User: A tyrosine flanked by an arginine and a pair of valines marks this site on the phycoerythrocyanin alpha chain from Nostoc sp. How does a 71-residue minibinder meet it?

Target: MKTPLTEAISAADVRGSYLSNTEMQAVFGRFNRARAGLAAAQAFSNNGKKWAEAAANHVYQKFPYTTQMSGPQYASTPEGKSKCVRDIDHYLRTISYCCVVGGTGPLDEYVVSGLSELNSALGLSPSWYVAALEFVRDNHGLNGDVAGEANIYLNYAINALS

Starting binder: SLEKLRGMSPSELADWAISAIEKAFPDDDEVVKDALEYYRSKVVPAIEAGNPSPSVISAYDRLLSLGISLE

Predicted complex (target, then binder):
Amino acid sequence: MKTPLTEAISAADVRGSYLSNTEMQAVFGRFNRARAGLAAAQAFSNNGKKWAEAAANHVYQKFPYTTQMSGPQYASTPEGKSKCVRDIDHYLRTISYCCVVGGTGPLDEYVVSGLSELNSALGLSPSWYVAALEFVRDNHGLNGDVAGEANIYLNYAINALS
Amino acid sequence: SLEKLRGMSPSELADWAISAIEKAFPDDDEVVKDALEYYRSKVVPAIEAGNPSPSVISAYDRLLSLGISLE
Repeated sequence: MKTPLTEAISAADVRGSYLSNTEMQAVFGRFNRARAGLAAAQAFSNNGKKWAEAAANHVYQKFPYTTQMSGPQYASTPEGKSKCVRDIDHYLRTISYCCVVGGTGPLDEYVVSGLSELNSALGLSPSWYVAALEFVRDNHGLNGDVAGEANIYLNYAINALS
Repeated sequence: SLEKLRGMSPSELADWAISAIEKAFPDDDEVVKDALEYYRSKVVPAIEAGNPSPSVISAYDRLLSLGISLE
């Protein structure tokens, strides 16, 4: 199977030479992205619960009916709030897997297969989760390449739910 | 060095990279464990079947990049 990495290696091998400066920069760029992805995933692991709780509070502020309406699908009870945080946390954990594996596969499986709807504690419009994920994107405090990797998959999930 | 990658099949490269990541990280790193399970259960089988999606190809490139950078 061909990838940009294996193609660079093959090109140098055919030439009987070391990688060119351009090829070496491209290869090191991939290594830097991979390490940034791993660092982003570690940030999600370290902060995921805190971020999910803060994002849930943002949802309640943005959509006050979420805590005012009665029913198992709303966050008017402690149980409803716990389910909201759990649903957000599940999205964040899935995004962290994307950061390590370097692709959208975990999100595609979770969102496209409908598992998010089956596992949703609130069973409400995707707008709640869009607002939650936007809040995390805008407030995670990550920088540089680490923020870049995190935001790729946060934005992917936001777009898929919108 | 990249010379060790010569002659390996795509699945051999994947297995080598998975092993490199396993050795580099603690057994209790849940994010790494879940990522390795994704590689084993989704990426390697799709490569062996010969019909990998663009997402699988991206993940495979990341897997090799991680494996090489840990050497």

Reply: The binder's second helix covers that tyrosine, target Y97, along with target R93, V100 and V101. Its third helix lies against target R30, F31 and A34 and the target's N-terminus. All structures and outcomes here are computed, and none has been confirmed by experiment.

User: What does S to N at position 65 of the binder do?

Reply: Binder S65, in the third helix, rests against target F31. The substitution is predicted to be neutral, so the starting sequence remains the working design. The longer asparagine reaches target R30 as well as F31, apparently to no net benefit.

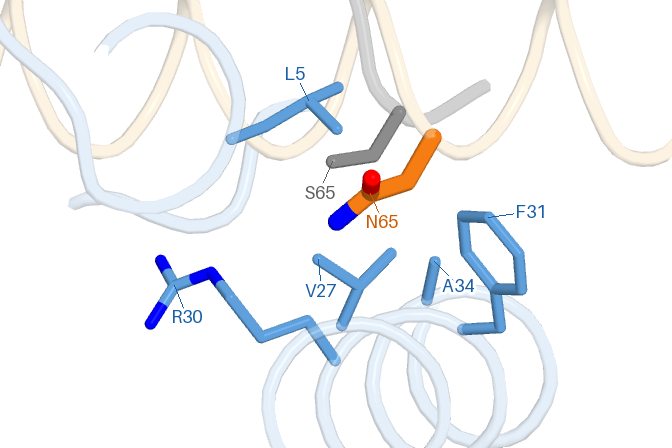
S to N at position 65, with the old side chain gray, the new one orange and target residues, including R30 and F31, blue. Throughout, dashed lines are the polar contacts of just the one model drawn; a bond that most other predictions lack is treated as absent in the text.

User: What about N to D at position 51 with R to N at position 62?

Reply: Binder N51 is a loop residue with no lasting target contact. Binder R62, in the third helix, forms a salt bridge with target E149, hydrogen bonds to the target C99 backbone and touches target A34, V101 and G102, though it lies near the positive target R33. The pair is predicted to be severely damaging and is dropped. No reliable binding arrangement emerges, so neither substitution can be singled out.

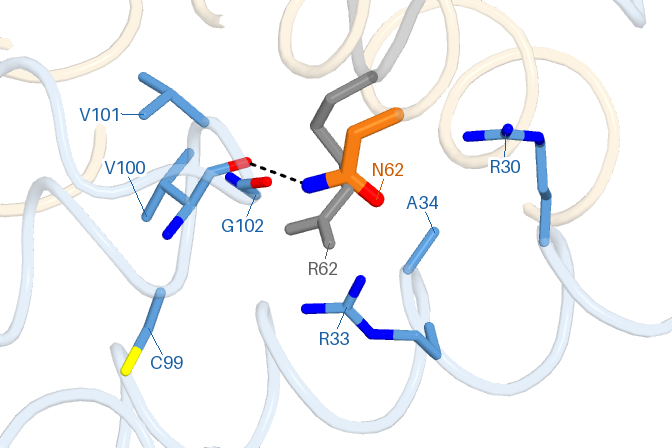
R to N at position 62, with target R33, A34, C99 and V101.

User: And D to K at position 34 with K to Y at position 42?

Reply: Both sit in the second helix. Binder D34 pairs with target R93 and hydrogen bonds to target Y97, while binder K42 pairs with target E109. The combination is predicted to be advantageous and becomes the working design. Binder K34 lies against target Y97, and binder Y42 makes no steady contact. Lysine's long hydrocarbon stem may suit the aromatic ring, but the contacts do not readily explain a gain that comes with lost salt bridges.

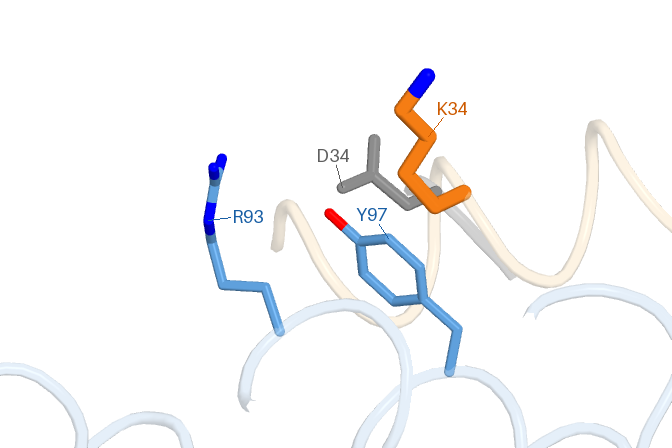
D to K at position 34, with target R93 and Y97.

User: How does R to L at position 6 fare?

Reply: Binder R6, in a loop, forms a salt bridge with target D13. The substitution is predicted to weaken binding, so arginine stays. Leucine still touches D13 but cannot complement its charge, which probably outweighs new contacts elsewhere, such as binder Y42 with target E109.

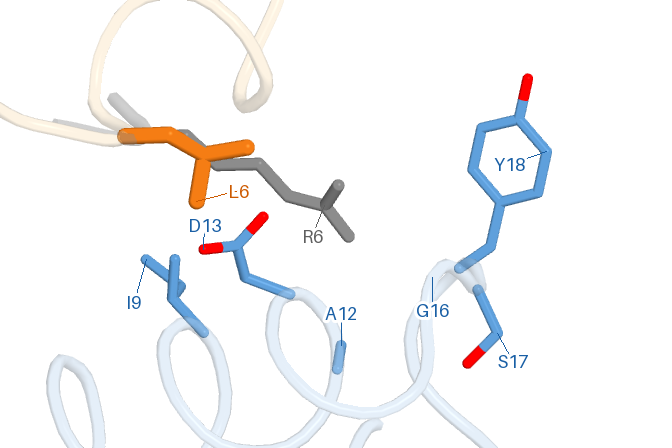
R to L at position 6, with target I9, D13 and Y18.

User: What happens with Y to F at position 39?

Reply: Binder Y39, in the second helix, leans on target V101. This design is disfavored by the calculation and is set aside. Phenylalanine keeps that contact, but the binder loses others with target D13, L38 and Y97. The missing hydroxyl may help seat the helix: it bonds to the target backbone in the starting design, although not in the current working design.

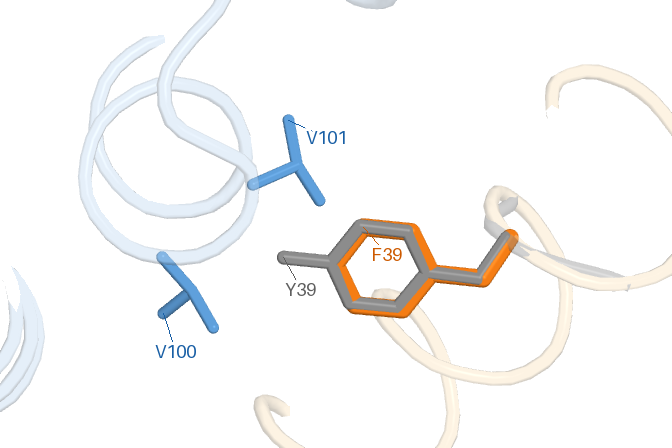
Y to F at position 39, with target V100 and V101.

User: And Y to K at position 42?

Reply: Binder Y42 has no consistent partner on the target. Returning to lysine is predicted to be beneficial and is carried forward. The salt bridge with target E109 reappears, a likely source of the gain, and binder Y39 hydrogen bonds to the target V101 backbone. The working design now differs from the start only by binder K34, so that substitution is favored in its own right.

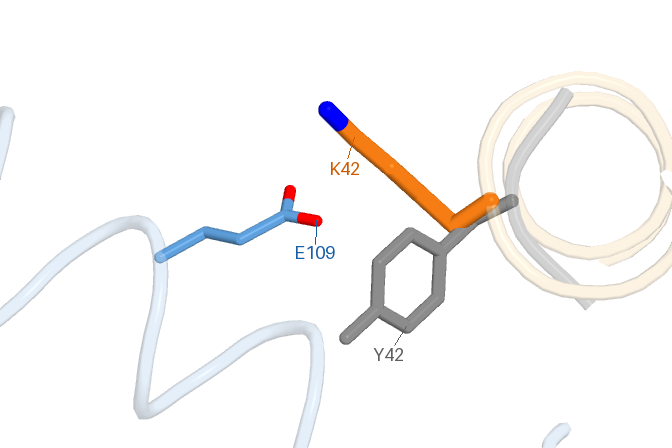
Y to K at position 42, with target E109.

User: What about R to N at position 62 with S to N at position 65?

Reply: Binder R62 engages target E149 and the C99 backbone, and binder S65 touches target F31. This design is predicted to be strongly deleterious and is not kept. Binder N62 bonds instead to the backbone of target V100 and V101, and binder N65 touches target R30 and F31. The E149 salt bridge disappears, as do binder D61's hydrogen bond to target T3 and binder P10's contact with target M1, suggesting that the pair shifts how the binder sits.

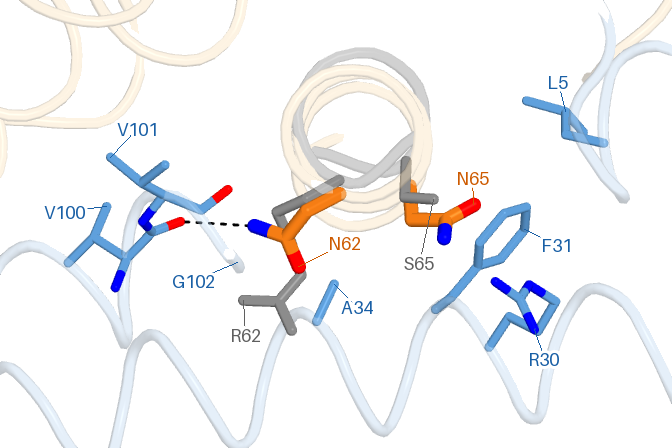
R to N at position 62 and S to N at position 65, with target R30, F31, V100 and V101.

User: Suppose a design combines K to E at position 23, K to D at position 34 and R to N at position 62.

Reply: Binder K23, in the first helix, has no stable target contact, binder K34 lies on target Y97, and binder R62 pairs with target E149. The calculation heavily disfavors the combination, and the working design stands. There is no dependable complex to inspect. Undoing the favored K34 plausibly contributes, as might the overall shift toward negative charge.

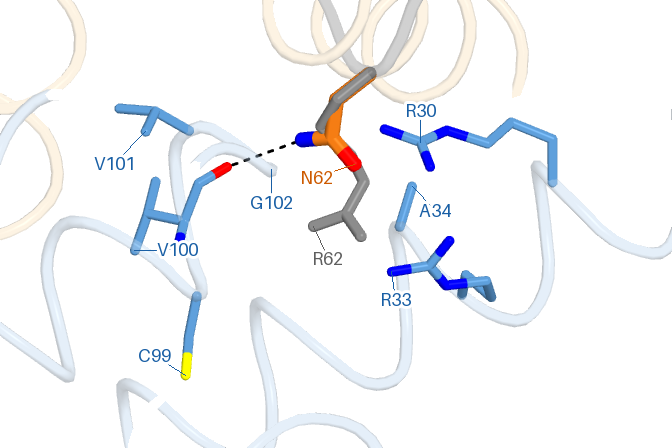
R to N at position 62, with target R30, R33, C99 and G102.

User: What does R to N at position 62 do alone?

Reply: The arginine again starts with its links to target E149 and C99, close to target R33. The substitution is predicted to be tolerated, with no clear gain, so the working design keeps R62. Asparagine hydrogen bonds to target R30 and the V100 backbone, which may offset the lost salt bridge, along with relief from repulsion by R33. The earlier large losses therefore seem to depend on the accompanying substitutions.

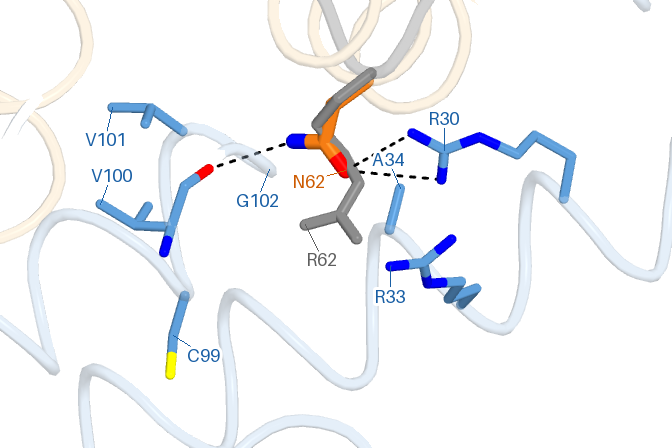
R to N at position 62, with target R30, A34, V100 and V101.

User: How about Y to L at position 38?

Reply: Binder Y38, in the second helix, spreads across target V101, G105, P106 and E109. Leucine is predicted to weaken binding greatly, so tyrosine stays. The binder can no longer be placed with confidence. A smaller, branched side chain probably cannot cover this patch as a flat ring does.

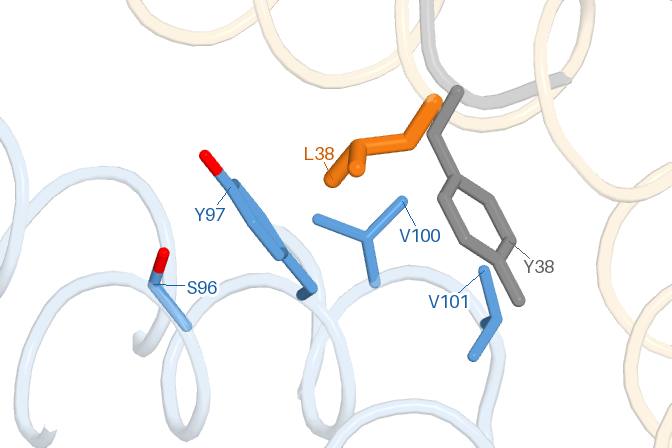
Y to L at position 38, with the old binder overlaid on the new pose and target S96, Y97, V100 and V101.

User: What of S to T at position 55, S to Y at position 58 and A to Q at position 59?

Reply: In the third helix, binder S55 and S58 hydrogen bond to the backbone of target G105 and G102, respectively, while binder A59 grazes target V101 and G102. The set is favored by the calculation and enters the working design. Binder T55 has no steady contact, binder Y58 lies on target G102, and binder Q59 only brushes target V101 to G103. A ring covering the exposed glycine backbone could repay the lost hydrogen bonds, but no single substitution can be credited.

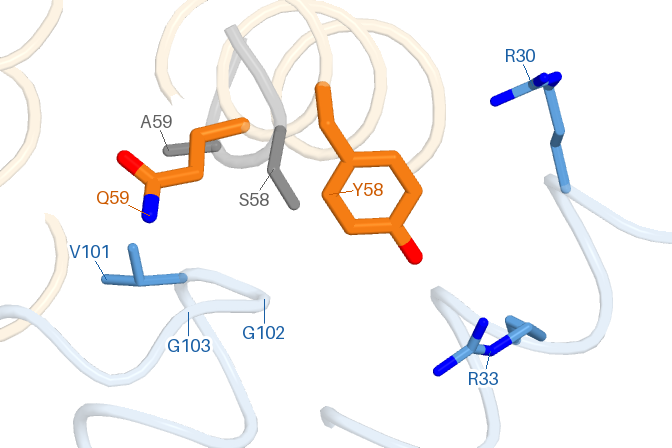
S to Y at position 58 and A to Q at position 59, with target V101, G102 and G103.

User: And S to W at position 65?

Reply: Binder S65 still sits against target F31. Tryptophan is predicted to be highly damaging and is not adopted. No trustworthy arrangement results. Since asparagine alone is tolerated here, the likely problem is too much bulk for the space beside F31.

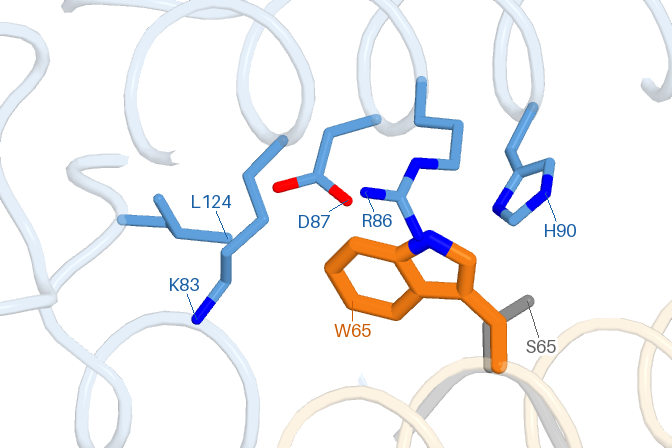
S to W at position 65, with the old binder overlaid on the new pose and target R86, D87 and H90.

User: What follows from L to R at position 2, K to N at position 42 and D to A at position 61?

Reply: Binder L2, in a loop, touches target I9, and binder K42 pairs with target E109. Binder D61, in the third helix, hydrogen bonds to target T3 and pairs with target R30. Together the substitutions are predicted to be sharply deleterious, and none is kept. The binder's placement becomes uncertain. Removing salt bridges while putting a charge beside an isoleucine could explain this, though the effects cannot be separated.

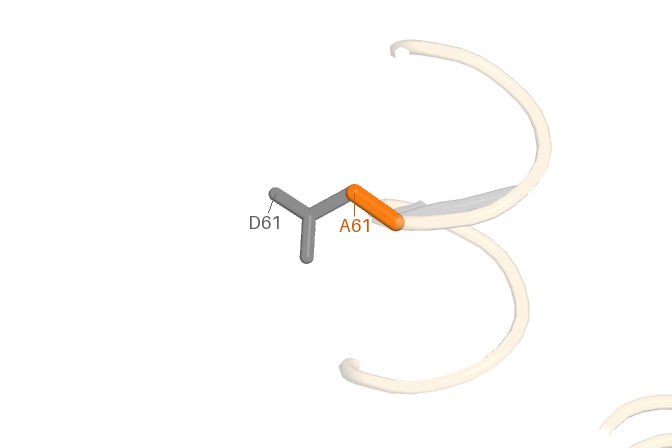
D to A at position 61, with the old binder overlaid on the new pose and no target residue near enough to draw.

User: What does V to P at position 31 do?

Reply: Binder V31, early in the second helix, touches target S96 and Y97. Proline is predicted to strengthen binding and joins the working design. It contacts target A41 and S96, while neighboring binder E30 gains a salt bridge with target R93 and a hydrogen bond to Y97. Proline often fits a helix's first turn, and here it may orient the glutamate toward those partners.

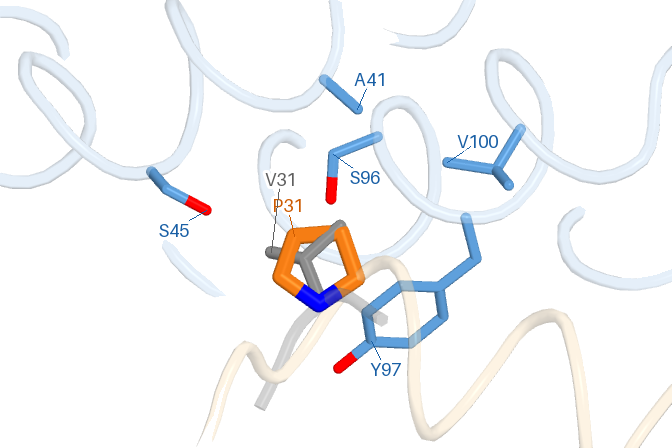
V to P at position 31, with target A41, S96 and Y97.

User: Which design is best overall?

Reply: This working design, which the calculation favors over the start by a wide margin. It carries binder P31, K34, T55, Y58 and Q59: SLEKLRGMSPSELADWAISAIEKAFPDDDEPVKKALEYYRSKVVPAIEAGNPSPTVIYQYDRLLSLGISLE

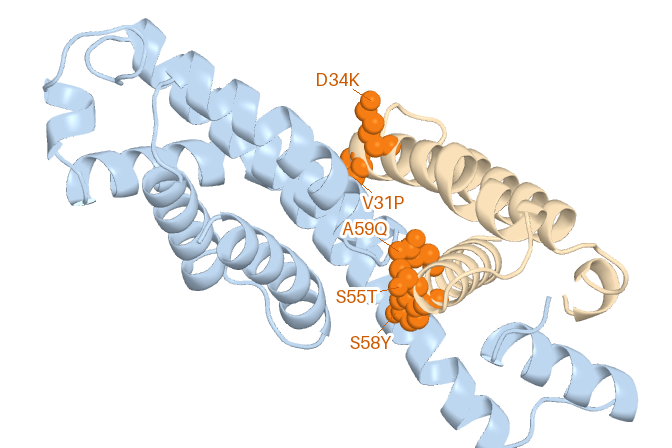
The whole final complex, with the target pale blue, the binder pale orange and side chains that differ from the start as orange spheres.

User: What does this target want from a binder?

Reply: The predictions favor tyrosines at binder positions 38 and 39 against target V101 and its neighbors. Near target Y97, they favor lysine at binder position 34 and proline at 31, with binder E30 reaching target R93. Binder T55, Y58 and Q59 are favored as a group, with the ring over target G102.

They also favor complementary charges: binder R6 for target D13, binder K42 for target E109 and, less certainly, binder D61 for target R30. Binder position 65 suits a small side chain, and position 62 accepts arginine or asparagine. The predictions argue against tryptophan at 65, asparagine at both 62 and 65, leucine at 6 or 38, and phenylalanine at 39.